User: The target is the protein with UniProt accession O13800, or one domain of it: MNQVTQFSGNSANLMLYWILKSYYSRFDRIMWIDTLGTFNPAALPLPCLEKTMLVRSFDAQGLKDAVDELESNLKSSEDQAYALCIDSFSNPIGLLMAQGNISFAHAFMMTLGRKCRILTRKFRLAVYLSTSLVYIKQLHLSKPALGNSWPFCLDHSYILEDQQHNKCLVHCNQSRKDLLGCSQLFLLLKGSFTHEYLTIDFYNGTPVSVSSKLHVSPSLYHSSTLNSPS

The starting binder is a nanobody: DVQLVESGGGLVQPGGSLRLSCAASGRTFSSYAVGWFRQAPGKEREFIGAISGSGGSTYYAVSEKGRFTISRDNSKNTLYLQMNSLRPEDTAVYYCAAKEYFTRVSYSDYDYWGQGTLVTVSS

Computed backbone of the complex, before any changes:
């Protein structure tokens, strides 16, 4: 709850929607920062939407300004629980980097990420981020965007790998401190096979409840899977 | 200080569209976040949305799902509200407002207010 969690991949925003659908009753207020213009209100229950402020911001300065707005709200209402969802964090940072001054863009990103993490420690705040993956041709693999320093701003990181039939493989990429040990998580997105899905509760980066089962081949990723008895 | 004057209100049929303007004068418009509110008869003033000084960020109450779009043109010192798919329940006095810094989205945080423009949605 009071942590910074990242989901990476093309379907990462679906985890943000699932978290809010599952847990919006635990929050008094929600801020959704939409940096792609793709926010779908139909994905959330009306009671969740009624406590949600949508921020559309397409550059890095707008992202910072929205986080500053959230900080002001937190200071004014220290007893309230907040969720911050950013879909996507990597897009406006990537655009800033493309403008030429990589060192400035990196410093901007790290300052903002550190601020988010400090806010989760100081206030009743949960932060959920989506980021893109980048393909590393020489290694034949994909990893989260934003480089090697960015993970220091995160408590948890998960990679979503899209599959056919509206399914995703979910891989734990990072779990901070005493939550060492990543496990593969499986997320079935509702679609043409609407009768199979995983509902996942996280406890310190570890799922504790699962409503459906999915067999996963261990061919490319860590072979371990996390299963809970139902 | 900034002075705000709304225009573009009027009578429109259900399903129609209307574009409201808010002309700003006084201090540098680009240093203000500006927003739209409305108040129907007998109801409390309602936040519609706001846009940052640079125009890079827009904030919406999500219940206005996609029908309304806020924009600004700092070269003309003007704020706009594009309203589409209008319904009779959109009938209200529409206000623009300004504040120098972003704070929480509520009408109590705005320092400067226009006089309002009436929008009536009726067949």
């Amino acid at each position: 709850m009071n942590q910074v969690t990242q989901f990476s991949g093309n379907s990462a925003n679906l985890m943000l929607y699932w978290i809010l659908k599952s847990y919006y009753s635990r929050f008094d207020r929600i801020m959704w920062i939409d940096t792609l213009g793709t926010f779908n209100p139909a994905a959330l229950p009306l009671p969740c939407l009624e406590k949600t402020m949508l921020v559309r911001s397409f550059d890095a300065q707008g992202l910072k300004d929205a986080v500053d707005e959230l900080e002001s709200n937190l200071k004014s209402s220290e007893d309230q629980a907040y969720a911050l969802c950013i879909d996507s964090f990597s897009n406006p940072i990537g655009l800033l980097m493309a403008q030429g001054n990589i060192s400035f863009a990196h410093a901007f990103m790290m300052t903002l990420g550190r601020k988010c993490r400090i806010l989760t420690r100081k206030f009743r705040l949960a932060v959920y981020l989506s980021t893109s993956l980048v393909y590393i041709k020489q290694l034949h693999l994909s990893k989260p965007a934003l480089g090697n320093s960015w993970p220091f701003c995160l408590d948890h990181s998960y990679i979503l790998e899209d599959q056919q039939h509206n399914k995703c493989l979910v891989h734990c990429n990072q779990s901070r401190k005493d939550l060492l040990g990543c496990s593969q998580l499986f997320l079935l997105l509702k679609g043409s096979f609407t009768h199979e899905y995983l509902t996942i509760d996280f406890y310190n980066g570890t799922p504790v409840s699962v409503s459906s089962k999915l067999h996963v081949s261990p061919s490319l990723y860590h072979s371990s899977t996390l299963n809970s008895p139902s | 200080d900034v002075q705000l004057v709304e225009s573009g209100g009027g009578l429109v049929q259900p399903g129609g569209s209307l574009r409201l303007s808010c002309a700003a004068s006084g201090r540098t418009f680009s240093s203000y976040a500006v927003g739209w509110f409305r108040q129907a008869p007998g109801k409390e003033r309602e936040f519609i949305g706001a846009i940052s000084g640079s125009g890079g960020s827009t904030y919406y109450a999500v219940s206005e799902k996609g029908r309304f779009t806020i924009s600004r043109d700092n070269s003309k010192n003007t704020l706009y509200l594009q309203m589409n798919s209008l319904r009779p329940e959109d009938t209200a006095v529409y206000y623009c407002a300004a504040k120098e810094y972003f704070t929480r989205v509520s009408y109590s945080d705005y320092d400067y207010w226009g006089q309002g423009t009436l929008v009536t949605v009726s067949s």

Where do they meet?

Advisor: Every structure and outcome here is a computed prediction, untested by experiment. Numbering runs sequentially along each chain, without an antibody scheme.

The site centres on the target's strand from Thr52 to Ser57. Binder Thr58 and Tyr60 form backbone hydrogen bonds with it, while framework Val62 rests against target Leu49, Thr52 and Leu54. The binder's CDR3 loop reaches a target helix carrying Glu69 and Asn73.

User: With that as the baseline, what do p.Ser54Arg, p.Thr58Asp and p.Arg104Ala do?

Advisor: Predicted binding is about the same, so the baseline stays. Binder Arg54 and Asp58 gain salt bridges to target Asp65 and Arg56, respectively, while Ala104 loses the hold on target Glu69 and Asn73. Gains and losses may cancel.

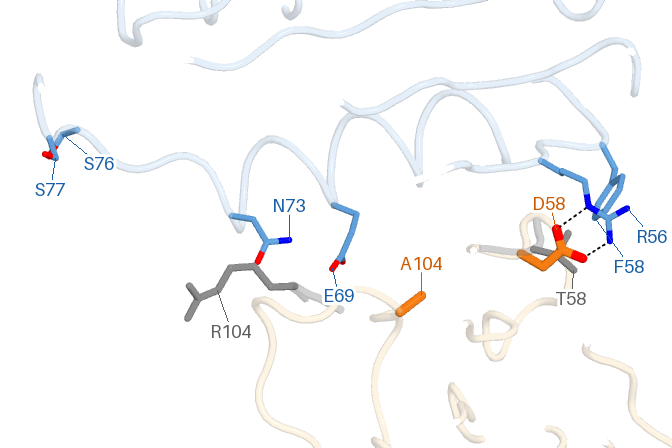
Mutations p.Thr58Asp and p.Arg104Ala near target Arg56, Phe58, Glu69 and Asn73, with old side chains gray, new ones orange and target residues blue. Dashes in these pictures mark polar contacts in a single prediction; only those that persist from model to model count as bonds in the text.

User: What about p.Thr58Trp with p.Tyr59Phe?

Advisor: Predicted binding is greatly reduced. In the baseline, binder Thr58 pairs with target Arg56, and Tyr59 lies against target Met53, Val55 and Glu69. The mutant cannot be placed reliably, so its contacts cannot tell us whether the added bulk or the missing hydroxyl is responsible.

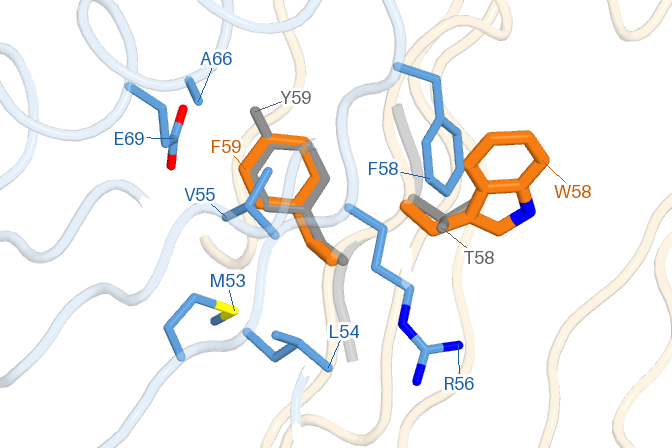
Mutations p.Thr58Trp and p.Tyr59Phe with target Met53, Val55, Arg56 and Glu69.

User: And p.Val62Ile, p.Lys65Trp and p.Arg104Ala?

Advisor: These probably reduce predicted binding. Binder Ile62 trades target Thr52 for Phe39, and Trp65 meets target Pro41 as lysine did. Ala104 loses target Glu69 and Asn73, although binder Ser57 and Phe102 gain contacts. No single cause stands out.

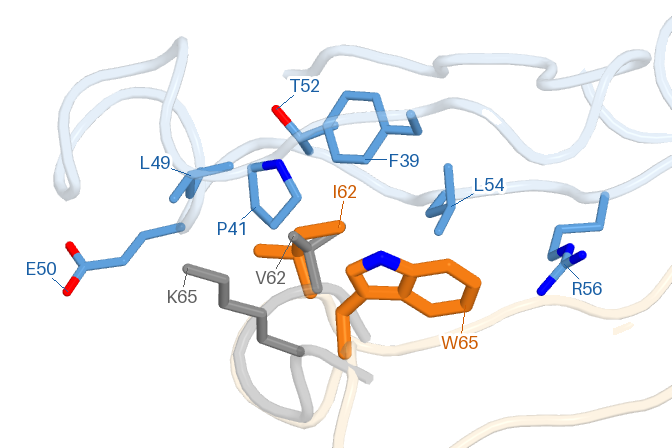
Mutations p.Val62Ile and p.Lys65Trp beside target Phe39, Pro41, Leu49 and Leu54.

User: How does p.Arg104Ala fare with p.Ser106Trp?

Advisor: Predicted binding is slightly improved, and this mutant becomes the baseline. Binder Ser106 has no consistent partner, whereas Trp106 reaches target Arg29, Ile30, Met31, Met53, Asn73 and Tyr82. Its broad ring plausibly helps by covering this partly hydrophobic patch. Binder Ala104 keeps the backbone hydrogen bond to target Glu69, which needs no long side chain.

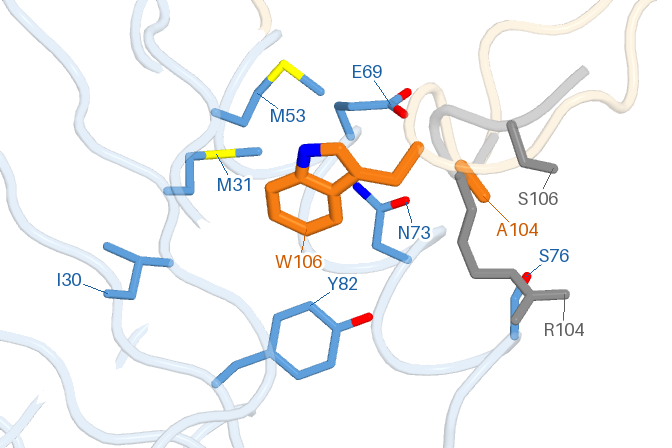
Mutations p.Arg104Ala and p.Ser106Trp near target Met31, Met53 and Glu69, with the old binder overlaid on the new pose.

User: What happens with p.Thr103Arg and p.Trp106Ser?

Advisor: The pair reduces predicted binding. Binder Ser106 makes a backbone hydrogen bond to target Glu69 but gives up the tryptophan's packing, the likelier cost. Binder Arg103 only grazes target Glu69 and Ser72, where threonine sat against Ser72.

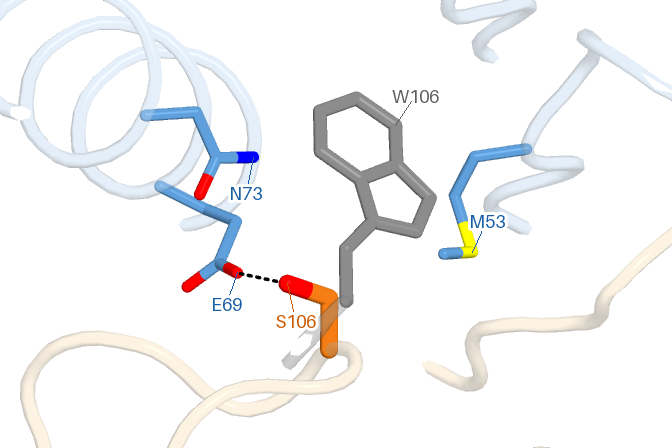
Mutation p.Trp106Ser near target Met53, Glu69 and Asn73, with the old binder overlaid on the new pose.

User: And p.Ala61Thr with p.Trp106Ser?

Advisor: Here predicted binding is sharply reduced, and no trustworthy arrangement of the complex emerges. Besides removing the tryptophan, this mutant enlarges binder Ala61, which brushes target Thr52 and Met53. A branched side chain might crowd the paired strands, but that is conjecture.

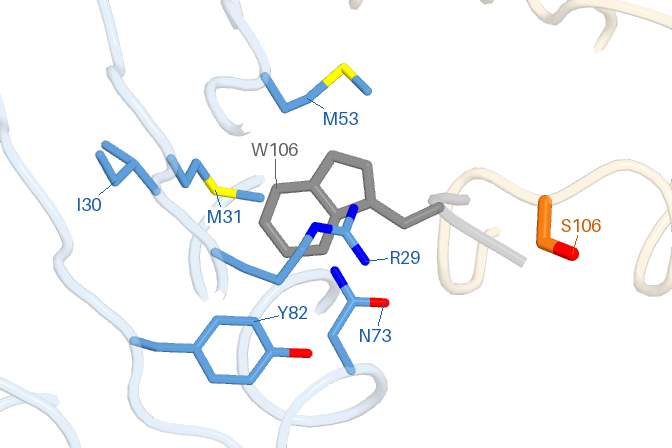
Mutation p.Trp106Ser with target Arg29, Met31, Met53 and Tyr82.

User: What does p.Thr103Arg do alone?

Advisor: It leaves predicted binding essentially unchanged and is not kept. Binder residue 103 exchanges packing against target Ser72 for a backbone hydrogen bond to target Glu69. This points to the loss of Trp106 as the trouble when those two mutations are combined.

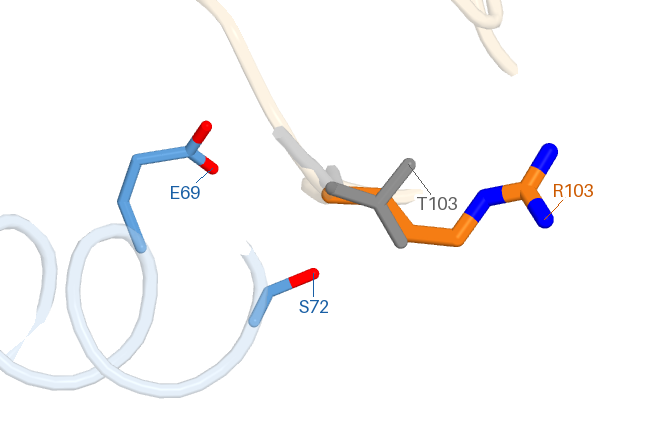
Mutation p.Thr103Arg beside target Glu69 and Ser72.

User: How about p.Gly56Asn, p.Thr58Glu and p.Lys65Tyr?

Advisor: Predicted binding is improved, and all three enter the baseline. Binder Glu58 keeps the backbone pairing with target Arg56, adds a salt bridge to it and touches target Phe58. Binder Tyr65 lies against target Leu54 and Arg56, where lysine only skimmed target Pro41. Binder Asn56 bonds backbone to backbone with target Phe58. Complementary charge and packing along the strand may explain the gain, but the credit cannot be divided.

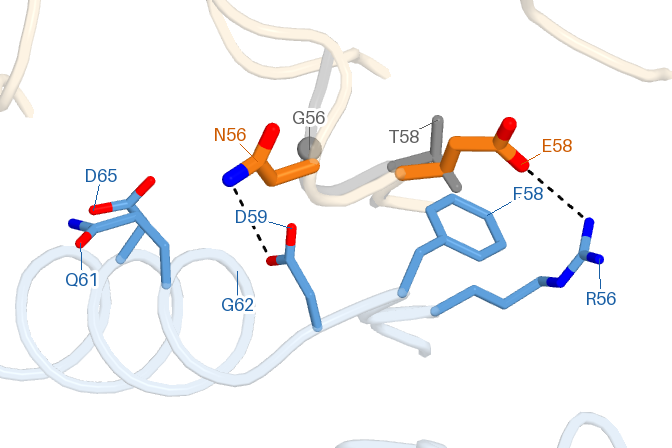
Mutations p.Gly56Asn and p.Thr58Glu with target Arg56, Phe58 and Gly62.

User: What comes of p.Ser57Thr, p.Phe102Thr and p.Val105Met?

Advisor: There is no real change in predicted binding, so the baseline holds. Binder Thr57 retains a hydroxyl and the hydrogen bond to target Ser57, while binder residue 102 stays peripheral. Met105 engages target Glu69 as valine did. A few neighbouring contacts lapse without evident cost.

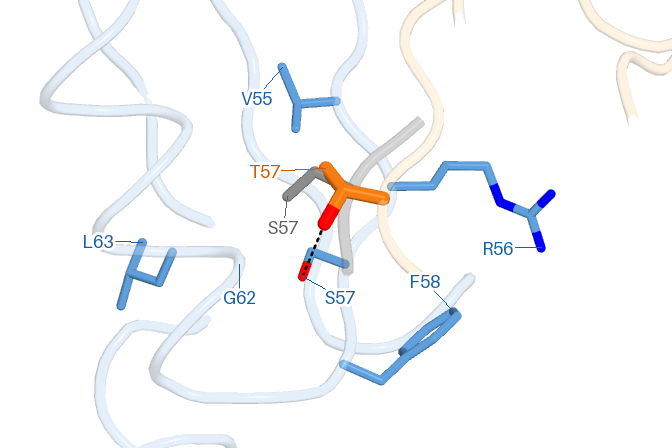
Mutation p.Ser57Thr near target Arg56, Ser57 and Gly62.

User: And p.Thr103Arg, p.Val105Ile and p.Trp106Phe?

Advisor: Predicted binding stays level, and none is carried forward. Binder Phe106 keeps target Met53 and gains Glu69, while losing Arg29, Met31 and Asn73. Binder Ile105 preserves the backbone bond to target Glu69, and Arg103 finds no lasting partner. A smaller aromatic ring seems adequate here.

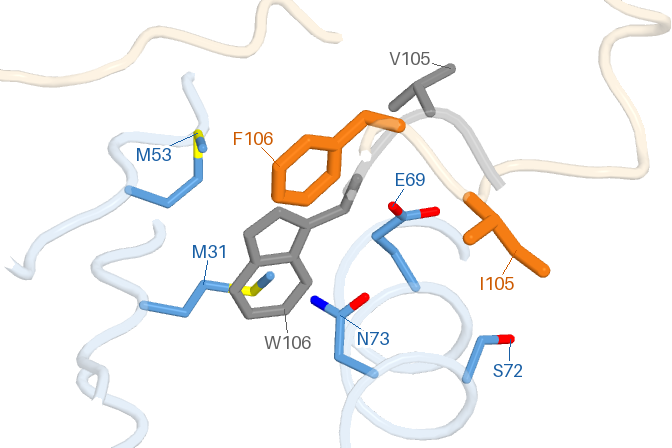
Mutations p.Val105Ile and p.Trp106Phe near target Met53, Glu69 and Ser72, with the old binder overlaid on the new pose.

User: What about p.Glu58Thr with p.Trp106Met?

Advisor: Predicted binding is roughly unchanged, leaving the baseline in place. Binder Met106 still covers target Arg29 and Met53, suggesting that hydrophobic bulk matters more than a ring. Binder Thr58 loses the salt bridge to target Arg56 but keeps the backbone bond, so the charge appears dispensable in this setting.

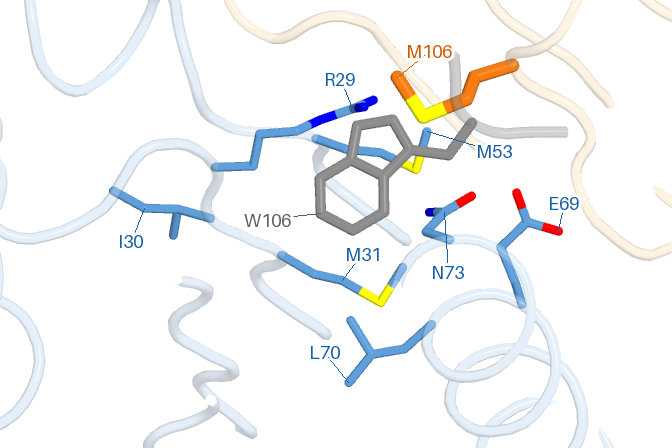
Mutation p.Trp106Met with target Arg29, Met31 and Met53.

User: How do p.Gly53Ser, p.Asn56Gly and p.Val62Leu fare?

Advisor: They make little difference to predicted binding and are not adopted. Binder Ser53 stays clear of steady contact, and Gly56 maintains the backbone bond to target Phe58 without a side chain. Binder Leu62 meets target Phe39, Leu49, Thr52 and Leu54, just as valine does.

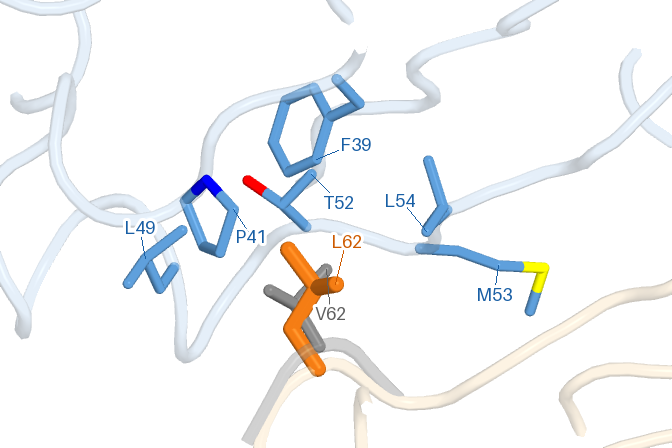
Mutation p.Val62Leu among target Phe39, Leu49, Thr52 and Leu54.

User: And p.Ser52Thr, p.Asn56Gly and p.Val62Leu?

Advisor: This mutant improves predicted binding and becomes the baseline. Binder Leu62 keeps the same packing partners and adds a backbone hydrogen bond to target Thr52. The binder's own Thr52 makes no stable contact, and Gly56 lets go of target Phe58 and Gly62. Having p.Ser52Thr in place of p.Gly53Ser is all that separates this mutant from the previous one. An effect on CDR2 shape is possible, but the contacts do not settle it.

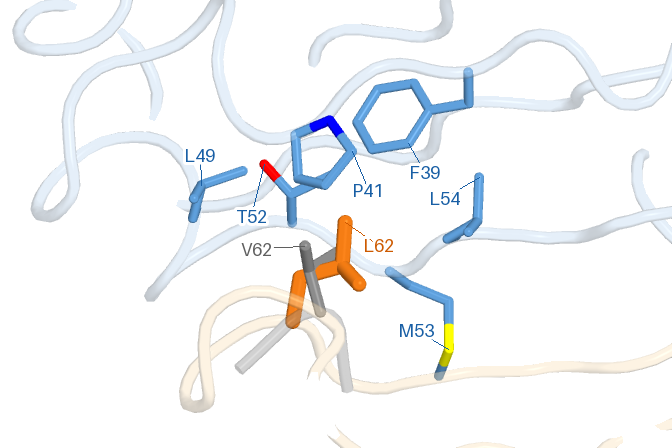
Mutation p.Val62Leu beside target Phe39, Leu49, Thr52 and Leu54.

User: What does p.Thr103Arg do on this baseline?

Advisor: Predicted binding is effectively unchanged, so threonine stays. Binder Thr103 only skims target Glu69, and arginine forms no persistent contact despite its complementary charge. The position seems to contribute little.

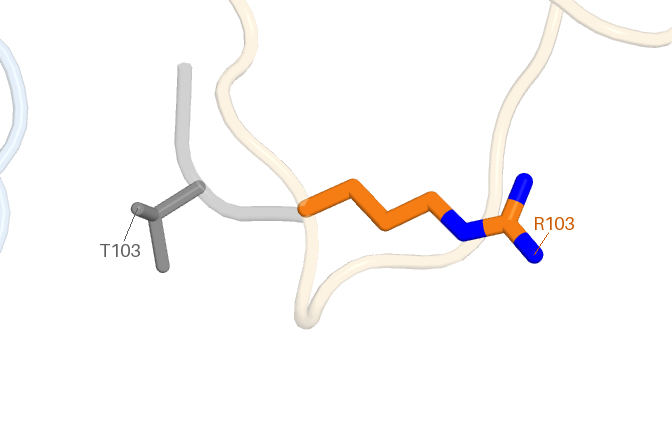
Mutation p.Thr103Arg, with no target residue near enough to draw.

User: And p.Ser54Arg with p.Leu62Val?

Advisor: Predicted binding remains much the same, and neither is kept. Binder Arg54 just brushes target Gln61 and Asp65, where serine had no regular partner. Binder Val62 retains the hydrophobic packing and the backbone bond to target Thr52, so that bond does not require leucine.

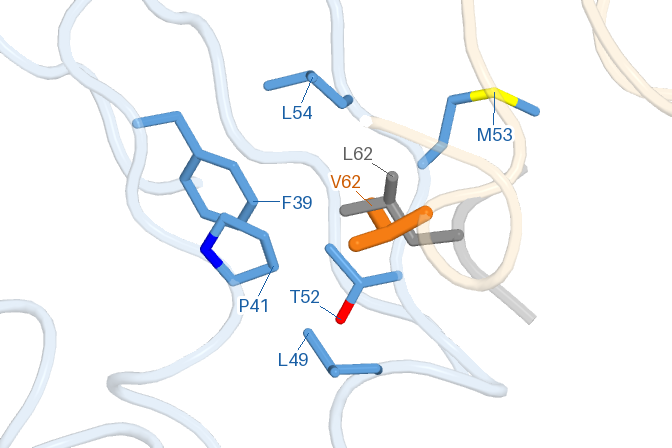
Mutation p.Leu62Val with target Phe39, Leu49, Thr52, Met53 and Leu54.

User: Which design is best overall?

Advisor: It is the current baseline: DVQLVESGGGLVQPGGSLRLSCAASGRTFSSYAVGWFRQAPGKEREFIGAITGSGGSEYYALSEYGRFTISRDNSKNTLYLQMNSLRPEDTAVYYCAAKEYFTAVWYSDYDYWGQGTLVTVSS

It carries p.Ser52Thr, p.Thr58Glu, p.Val62Leu, p.Lys65Tyr, p.Arg104Ala and p.Ser106Trp. Predicted binding is greatly improved over the start, with moderate confidence in the modelled interface.

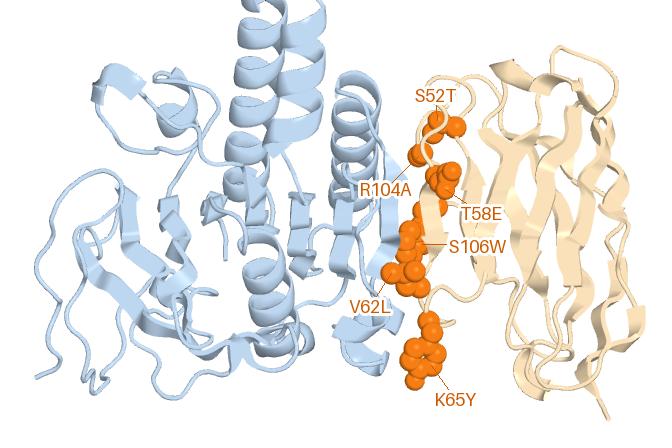
The final complex, with the target pale blue, the binder pale orange and side chains that differ from the start as orange spheres.

User: What does this target want from a binder?

Advisor: The predictions favor backbone pairing along the target's strand, with binder positions 58, 60 and 62 bonded to target Arg56, Leu54 and Thr52. Alongside, binder Ser57 hydrogen-bonds to target Ser57, Tyr59 covers target Met53 and Val55, and the CDR3 backbone at 104 and 105 holds target Glu69.

Among binder side chains, they favor a large hydrophobic one at 106 against target Met53. Tryptophan serves, and mutants containing phenylalanine or methionine do comparably. Position 62 suits leucine or valine against target Phe39, Leu49 and Leu54. Glutamate at 58 complements target Arg56, though threonine is tolerated. Binder Tyr65, which ends up against target Leu46 and Leu49, and binder Thr52 both belong to improved mutants, but neither is tested alone.

The predictions argue against shrinking 106 to serine, especially together with threonine at 61, and against combining tryptophan at 58 with phenylalanine at 59. The combination of Ile62, Trp65 and Ala104 is probably unfavorable too, and arginine at 54 or 103 shows no predicted benefit.